# Side-chain replacements in a nanobody against a flavin reductase-like protein

The target is a bacterial flavin reductase-like domain-containing protein.

Target sequence: MTRLEIPFDKFSLPVFKSWGSDWFLLTSGDTKTGHYNTMTVAWGSFGVMWQKPFAMVVVRPGRHTYSFMEKYNSFTLSAFGKEQRKALNFCGSKSGRDIDKIKESGITPAPSLKIDAPGFDEAELIIECSKMYYDDFKPGKFLDDSIGRNYPDKDYHRIYFGEIVSISGVEKYIEAEKEK

Starting nanobody, numbered sequentially along the chain: QVQLQESGGGLVQAGGSLRLSCAASGRTISLKVMGWYRQAPGKEREFVATINSGEWTSYADSVKGRFTISRDNAKNTVYLQMNSLKPEDTAVYYCAAWLGFPSDGYFSESLVDYWGQGTQVTVSS

Here is the predicted structure of the unmutated complex.
Amino acid sequence: MTRLEIPFDKFSLPVFKSWGSDWFLLTSGDTKTGHYNTMTVAWGSFGVMWQKPFAMVVVRPGRHTYSFMEKYNSFTLSAFGKEQRKALNFCGSKSGRDIDKIKESGITPAPSLKIDAPGFDEAELIIECSKMYYDDFKPGKFLDDSIGRNYPDKDYHRIYFGEIVSISGVEKYIEAEKEK
Amino acid sequence: QVQLQESGGGLVQAGGSLRLSCAASGRTISLKVMGWYRQAPGKEREFVATINSGEWTSYADSVKGRFTISRDNAKNTVYLQMNSLKPEDTAVYYCAAWLGFPSDGYFSESLVDYWGQGTQVTVSS
Repeated sequence: MTRLEIPFDKFSLPVFKSWGSDWFLLTSGDTKTGHYNTMTVAWGSFGVMWQKPFAMVVVRPGRHTYSFMEKYNSFTLSAFGKEQRKALNFCGSKSGRDIDKIKESGITPAPSLKIDAPGFDEAELIIECSKMYYDDFKPGKFLDDSIGRNYPDKDYHRIYFGEIVSISGVEKYIEAEKEK
Repeated sequence: QVQLQESGGGLVQAGGSLRLSCAASGRTISLKVMGWYRQAPGKEREFVATINSGEWTSYADSVKGRFTISRDNAKNTVYLQMNSLKPEDTAVYYCAAWLGFPSDGYFSESLVDYWGQGTQVTVSS
């Protein structure tokens, strides 16, 4: 997959479709040692905070990737085209908070440009992040009563903010130039 | 409110194929994930397959490679193509739907928001 480096102010995507329907793979670890893990994520955001572009993701403590997010200082968010998404396979689990690994995925881990966590060769978009801040949701602060429905086992997500240090993607993620 | 209606069940010989459909009606815009469960006589209901609106899929190990889930978002319809059917696949098949945006690829049965009434699939030996 040929990707271009994208300046922050030119990065563009349909926010709700990208997060809620197309999803990302969240990956943390270290490419050089081969110690990394990945999971799908659909809850998160992009924005500006602490005078830096950020990505925010949330991870339940029972996910295998959680220990990698805790141990390592960086993570990637990777997006894939429709045909690659069809080929990727994931499994839900009733045994608690375990996530089955994405099996026989047809994706190839690759070194990132700026961080230790790997990206993937087949990704249309790779966002490289360096962790800045974490917190945990506090159930006493859930102002919408329905929020607690997501946590029947009180397995509240940990919140991670990462500074976006590199964006690479195919042309559709680059804002079109109006003077052309 | 959403209603789910399954169709396409029936009797088929082992090695045969069937295609199930589940049409959603009513207030369907928030249905981001749909899927199938099945329940054989005397057994607990078990997961079969899910698909999200971005076409990420998941399958139970027992059906992987034989069953294919797909969806038509314009028709609010999900399909289950069942090939190489075995007598063990005999069950009532239920369509399931989840509201909203799940946080990851994990879709618990306890979080299903809507169930269909079921369609019988019988595979004779």

All structures and binding effects here are computed predictions, and none has been measured.

## 1. S53Y

Introduced into the starting binder, our first baseline, S53Y is a predicted setback for binding. Ser53, in the binder's CDR2 loop, hydrogen-bonds to target Ser21. With tyrosine there, the complex cannot be modelled reliably. A rigid aromatic ring may be awkward to fit where a small hydroxyl sits, and serine stays.

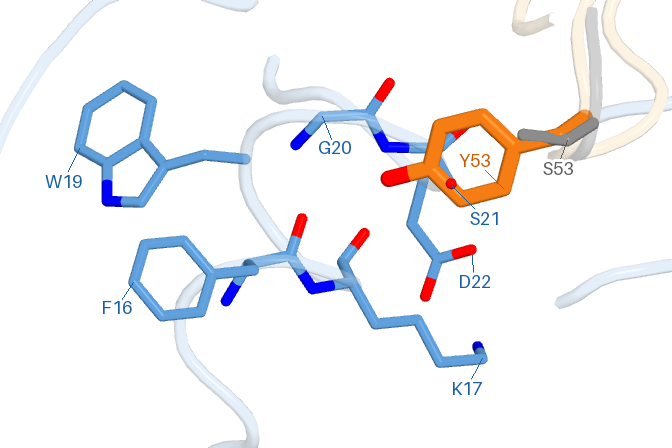
S53Y overlaid on the baseline pose near target Gly20, Ser21 and Asp22, with the old side chain gray, the new one orange and target residues blue. Throughout, dashed lines are the polar contacts of just the one model drawn; only those that persist from model to model count as bonds in the text.

## 2. D104Y

Adding D104Y is expected to make binding weaker. Asp104, in the binder's CDR3, rests against target Met39 and forms a salt bridge with target Arg63. The mutant has no dependable placement, plausibly because tyrosine lacks the negative charge that pairs with the arginine. The baseline stands.

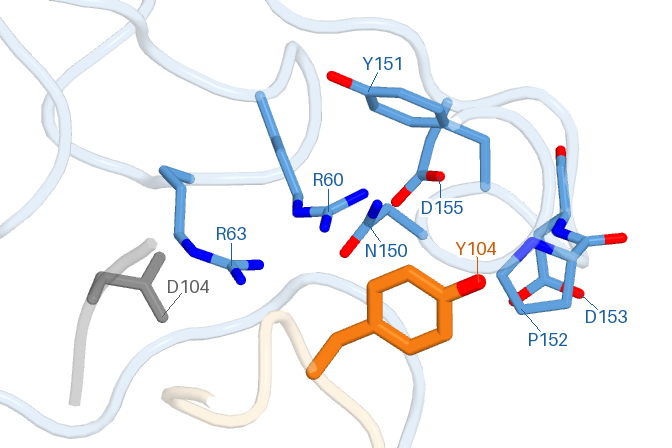
D104Y overlaid on the baseline pose near target Arg60, Arg63 and Asn150.

## 3. D104W

D104W is predicted to render the binder far less potent at binding than the baseline. Tryptophan offers plenty of hydrophobic surface for target Met39 but cannot reproduce the salt bridge to Arg63. No convincing complex emerges, and the binder keeps its aspartate.

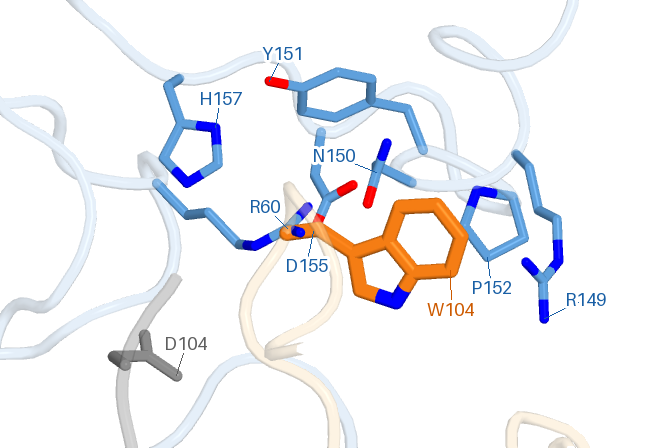
D104W overlaid on the baseline pose near target Arg60, Tyr151 and His157.

## 4. G54Q+S103V

With G54Q+S103V, computed affinity drops sharply. Binder Gly54 makes backbone hydrogen bonds to target Ser21 and Arg85. Binder Ser103 pairs backbones with target Ala42, lies against Trp43 and hydrogen-bonds to His157. The mutant's binding mode is unresolved. Glutamine may crowd a close backbone approach and valine has no hydroxyl, but their effects cannot be separated. Neither is kept.

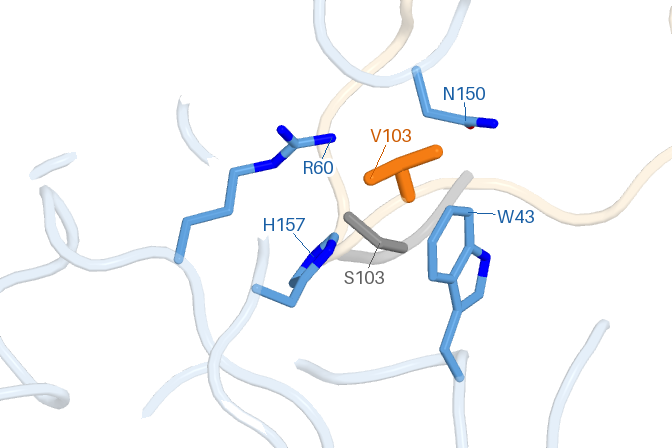
S103V with target Trp43, Arg60, Asn150 and His157.

## 5. S58D+F107L

Binding-wise, the S58D+F107L mutant is modelled as essentially unchanged. Binder Ser58 touches target Phe90 and hydrogen-bonds to its backbone, whereas Asp58 leans on target Asn89. Binder Phe107 meets target Trp23 and Phe90, while Leu107 finds no lasting partner.

The nanobody also shifts. Its Asn52 and Trp56 gain contact with target Ser21, while losses include the salt bridge from its Glu55 to target Lys82. These changes seem to cancel, and the baseline stays.

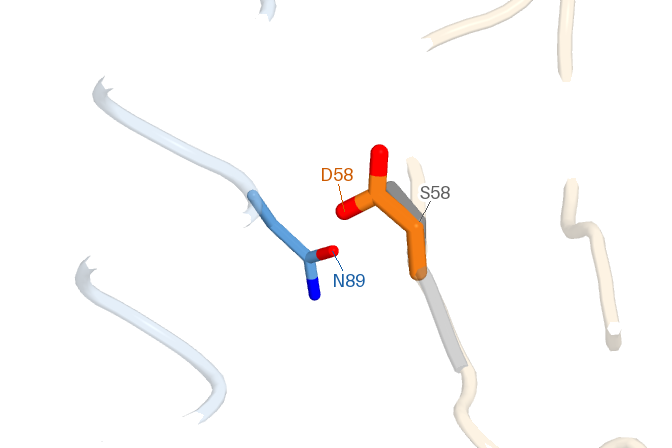
S58D beside target Asn89, with the baseline binder overlaid on the mutant's pose.

## 6. D104L+F107V

The D104L+F107V mutant is predicted to bind far less avidly than the baseline. Leucine is close to aspartate in size but offers target Arg63 no charge, and valine lacks the ring that meets target Trp23 and Phe90. Either loss could explain why the binder finds no clear position. Both replacements are dropped.

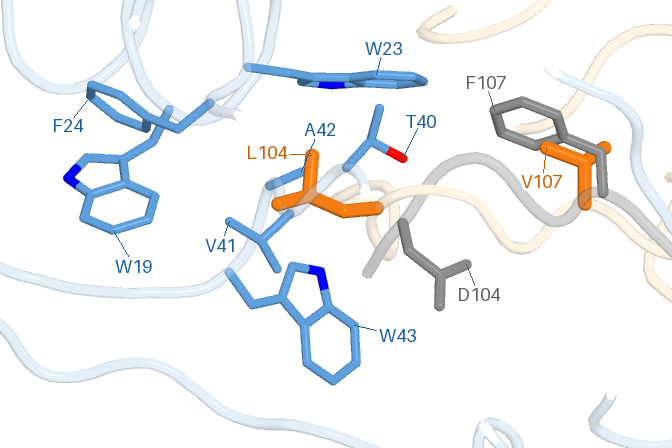
D104L+F107V overlaid on the baseline pose near target Trp23, Thr40 and Trp43.

## 7. D104G

Introduced alone, D104G is a large setback for predicted binding and is not kept. Glycine leaves no side chain to reach target Met39 or Arg63, and the resulting complex is too uncertain to interpret. Since removing the side chain hurts, as enlarging it does, crowding alone is an unlikely explanation. The common factor is the missing carboxylate.

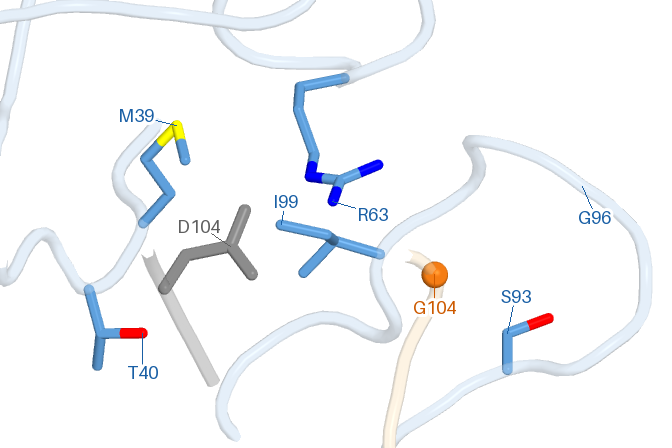
D104G overlaid on the baseline pose near target Met39, Thr40 and Arg63.

## 8. S53R

Adding S53R should make binding tighter, according to the prediction. The serine's hydrogen bond to target Ser21 disappears, and arginine only grazes that residue, so the local contacts do not explain the gain. Elsewhere, binder Phe47 reaches target Ser93, binder Thr57 hydrogen-bonds to the backbone of target Lys86, and binder Ser58 meets target Cys91. S53R joins the baseline.

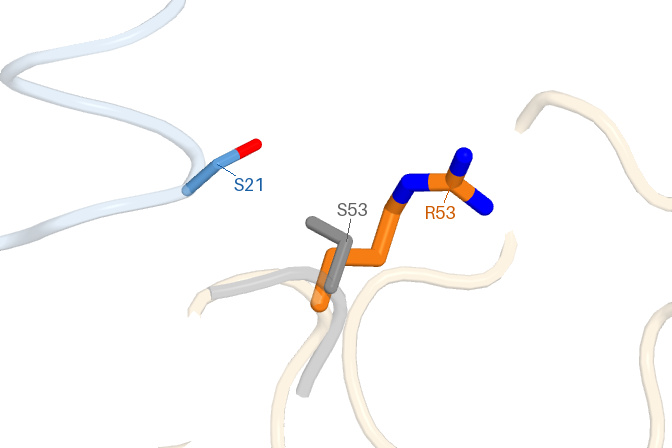
S53R beside target Ser21.

## 9. T57L

T57L is expected to leave the binder about as potent at binding as the baseline. In CDR2, Thr57 hydrogen-bonds to the backbone of target Lys86. Leucine instead lies against that lysine and makes a main-chain hydrogen bond with target Phe90, while binder Glu55 loses its packing against target Lys82. It looks like an even trade, and the replacement is not adopted.

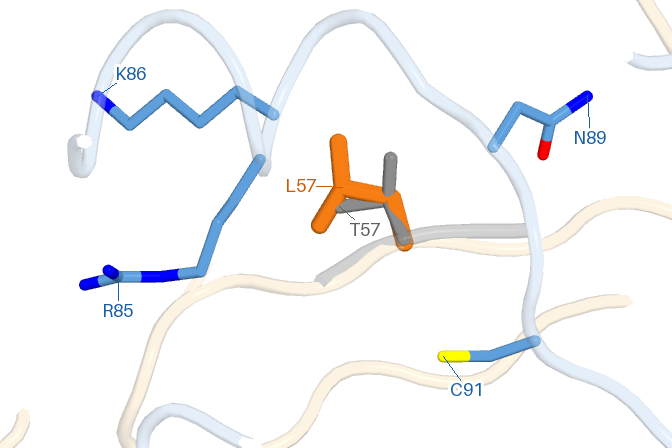
T57L with target Arg85, Lys86, Asn89 and Cys91.

## 10. F107H+L111G

With F107H+L111G, predicted affinity falls steeply. In this baseline's CDR3, Phe107 sits against target Trp23 and Gly92, while Leu111 just brushes target Arg149 and Pro152. The mutant yields no trustworthy arrangement. Histidine is a more polar partner for the tryptophan, and glycine may loosen the loop, so either could contribute. Neither is carried forward.

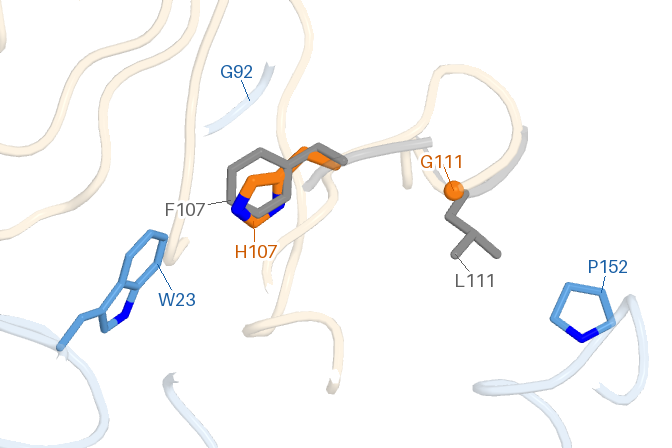
F107H+L111G overlaid on the baseline pose near target Trp23, Gly92 and Pro152.

## 11. N52S+E55D

In terms of computed binding, the N52S+E55D mutant is about unchanged. Both CDR2 side chains get shorter. Ser52 keeps the contact with target Trp23 but loses asparagine's hydrogen bond to the target's Ser21 backbone. Asp55 still touches target Lys82 and Lys86, but exchanges glutamate's salt bridges for a main-chain hydrogen bond with Lys86. Those bridges therefore look dispensable, at least in this combination. The baseline stays.

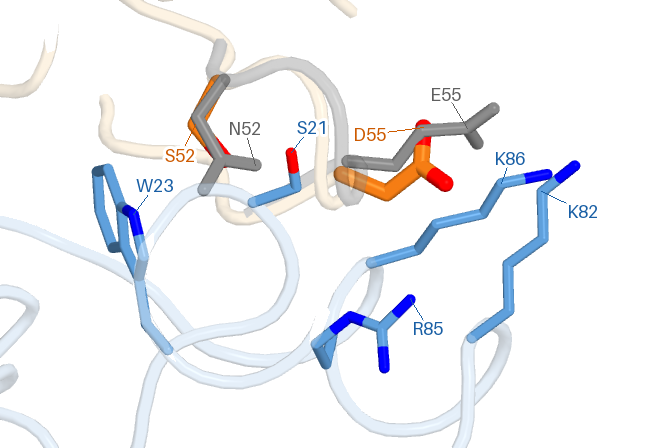
N52S+E55D with target Ser21, Trp23, Lys82 and Lys86.

## 12. Y106H

The Y106H mutant is expected to bind much less avidly than the baseline. Tyr106, in CDR3, lies against target Arg63, Ser93 and Lys94. A broad aromatic ring suits the long side chains of arginine and lysine, and histidine may cover them too poorly. That is an inference, as the mutant cannot be placed with confidence. Tyrosine stays.

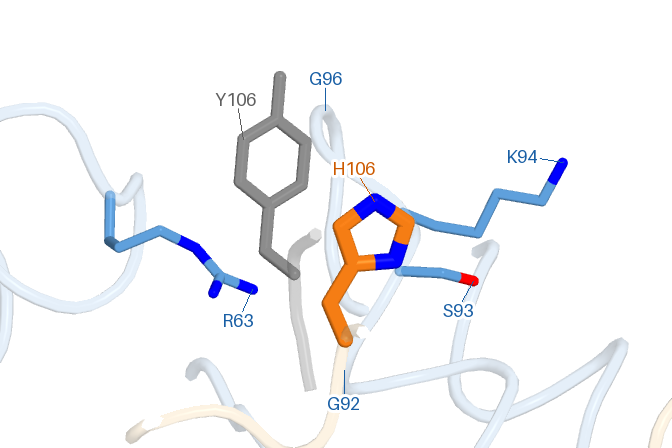
Y106H with target Arg63, Ser93 and Lys94.

## 13. W56H+L111D

Introduced together, W56H+L111D are a major predicted setback for binding. Binder Trp56 nestles among target Trp23, Leu25, Thr40, Phe80, Arg85, Leu88 and Phe90, and hydrogen-bonds to the backbone of Asp22. Histidine would probably underfill this largely hydrophobic pocket. However, Asp111 also adds a charge near target Arg149 and Pro152, and without a reliable complex or a single replacement, the blame cannot be assigned. Both are discarded.

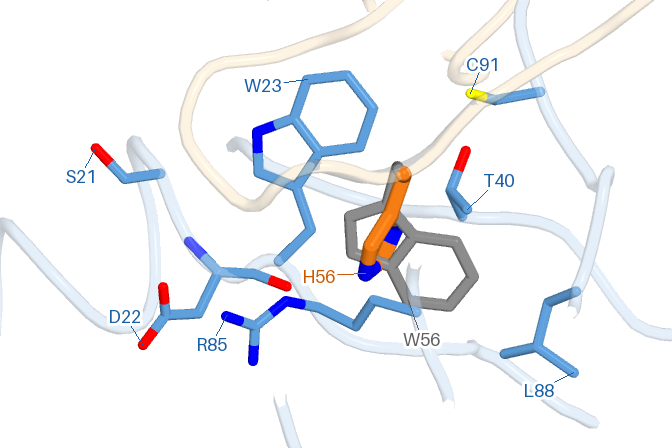
W56H overlaid on the baseline pose near target Asp22, Trp23, Thr40 and Leu88.

## 14. S58F+F101P

Adding S58F+F101P is predicted to make binding much tighter. In CDR2, Ser58 touches target Cys91 and hydrogen-bonds to its backbone, whereas Phe58 spreads across target Trp23, Thr40, Phe90 and Gly92. In CDR3, Pro101 preserves phenylalanine's contact with target Gly20 and its backbone hydrogen bond to Trp43, and also reaches target Trp23 and Ala42.

Binder Tyr59 gains backbone pairing with target Phe90, although binder Lys64 loses a salt bridge to target Glu104 and approaches the like-charged Lys101. The new phenyl ring plausibly covers an aromatic patch, and proline may stiffen its loop, but the credit belongs to the pair. Both enter the baseline.

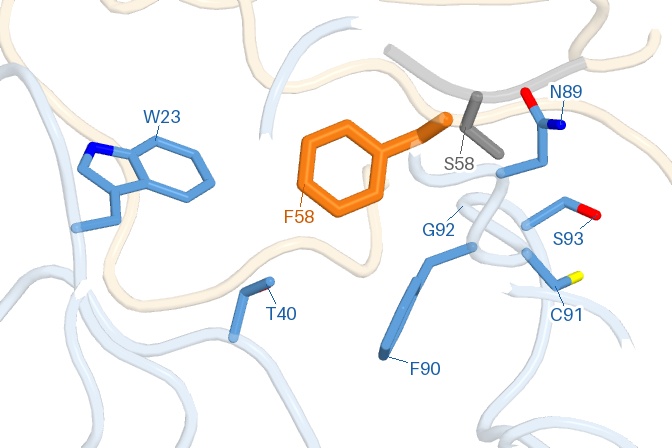
S58F with target Trp23, Thr40, Phe90 and Gly92.

## 15. G54Y+D104L

G54Y+D104L is modelled as rendering the binder far less potent at binding than the new baseline. Tyrosine adds bulk where the binder's backbone approaches target Ser21 and Arg85, and leucine removes the charge facing target Arg63. Even with Phe58 and Pro101 present, no well-defined complex results, so the pair is set aside.

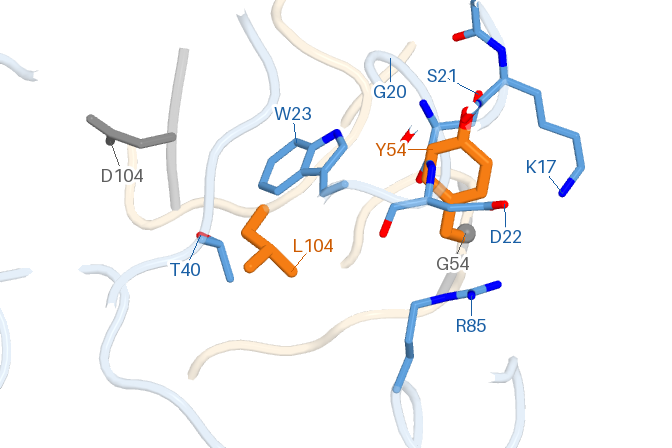
G54Y+D104L overlaid on the baseline pose near target Ser21, Asp22, Thr40 and Arg85.

## 16. D104G

With D104G on this baseline, expected affinity again decreases greatly. Binder Asp104 still contacts target Met39 and pairs with Arg63, and without its side chain the binder's placement becomes uncertain. Gains elsewhere apparently cannot substitute for this interaction, so aspartate remains.

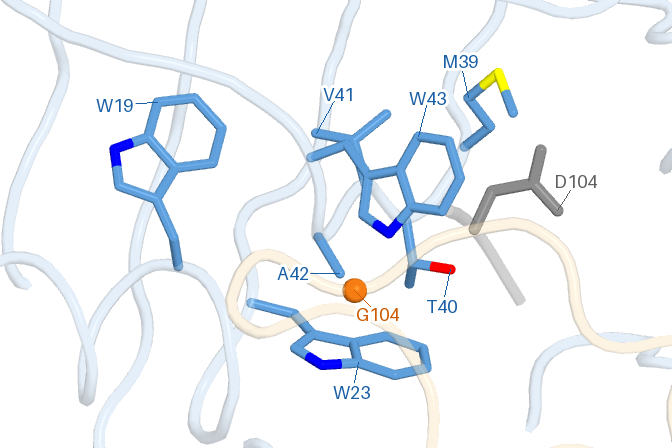
D104G overlaid on the baseline pose near target Met39, Thr40 and Val41.

## 17. R53L+T57L

Binding-wise, the R53L+T57L mutant is predicted to be improved. Binder Leu53 settles against target Ser21, which arginine only skims. Binder Leu57 gives up threonine's hydrogen bond to the backbone of target Leu88, lies along target Lys86 and pairs backbones with Phe90. T57L alone is neutral in mutant 9, but the baseline has since changed, so the gain cannot be pinned on R53L. Both are carried forward.

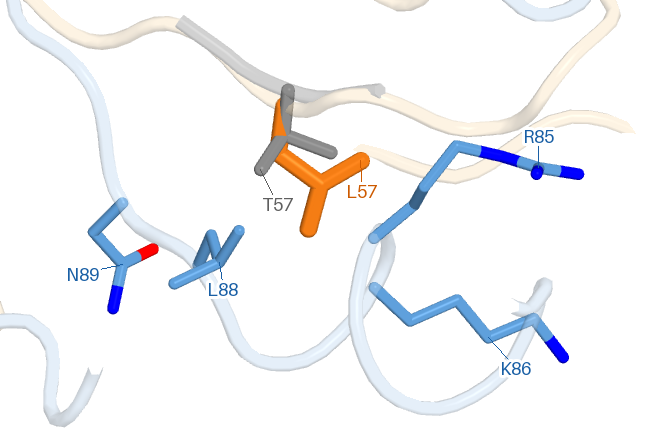
T57L with target Arg85, Lys86, Leu88 and Asn89.

## 18. G54A+D104K

The G54A+D104K mutant is computed to bind far less avidly than the baseline. Lysine puts a positive charge where the binder faces target Arg63, and even alanine's methyl might disturb the backbone hydrogen bonds to target Ser21 and Arg85. There is no credible structure to check either idea against, and neither replacement is kept.

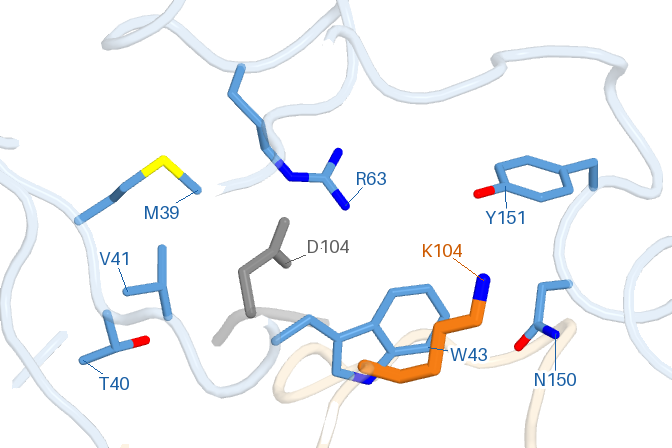
D104K overlaid on the baseline pose near target Met39, Trp43 and Arg63.

## The best design and what the target wants

The best design overall is mutant 17, which is S53L+T57L+S58F+F101P relative to the start. It is predicted to bind far better than the starting nanobody, with a confidently modelled interface.

Its sequence: QVQLQESGGGLVQAGGSLRLSCAASGRTISLKVMGWYRQAPGKEREFVATINLGEWLFYADSVKGRFTISRDNAKNTVYLQMNSLKPEDTAVYYCAAWLGPPSDGYFSESLVDYWGQGTQVTVSS

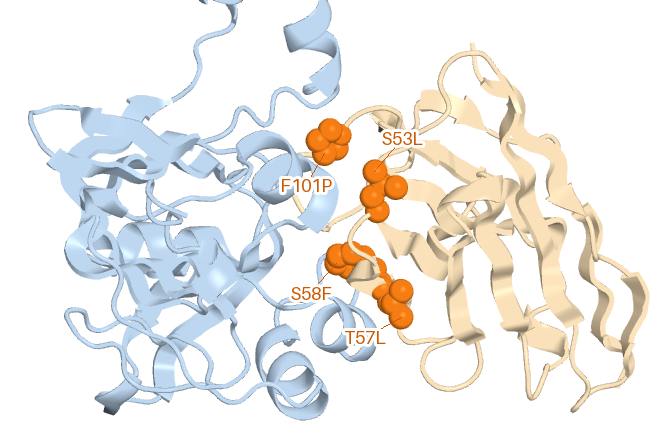
The whole final complex, with the target pale blue, the binder pale orange and side chains that differ from the start as orange spheres.

The predictions favor a binder that covers the region around target Trp23 and Phe90 with large hydrophobic side chains, here Trp56, Phe58 and Phe107. The largest gain comes from Phe58 together with Pro101, and the leucines at binder positions 53 and 57 add to it as a pair. Support for Trp56 and Phe107 rests on contacts and double mutants, and Leu107 is tolerated alongside Asp58.

Around target Arg63, they favor aspartate at binder position 104 and tyrosine at 106, both backed by single replacements. Backbone hydrogen bonds also run through the interface, from binder Gly54 to target Ser21, from binder Leu57 and Tyr59 to target Phe90, and from binder Ser103 to target Ala42. Binder positions 52 and 55 look more forgiving, accepting shorter polar side chains together.

The predictions argue against replacing binder Asp104, putting histidine at 106 or putting tyrosine at 53. Keeping Gly54, Ser103 and Leu111 is also prudent, although each is changed only alongside another residue.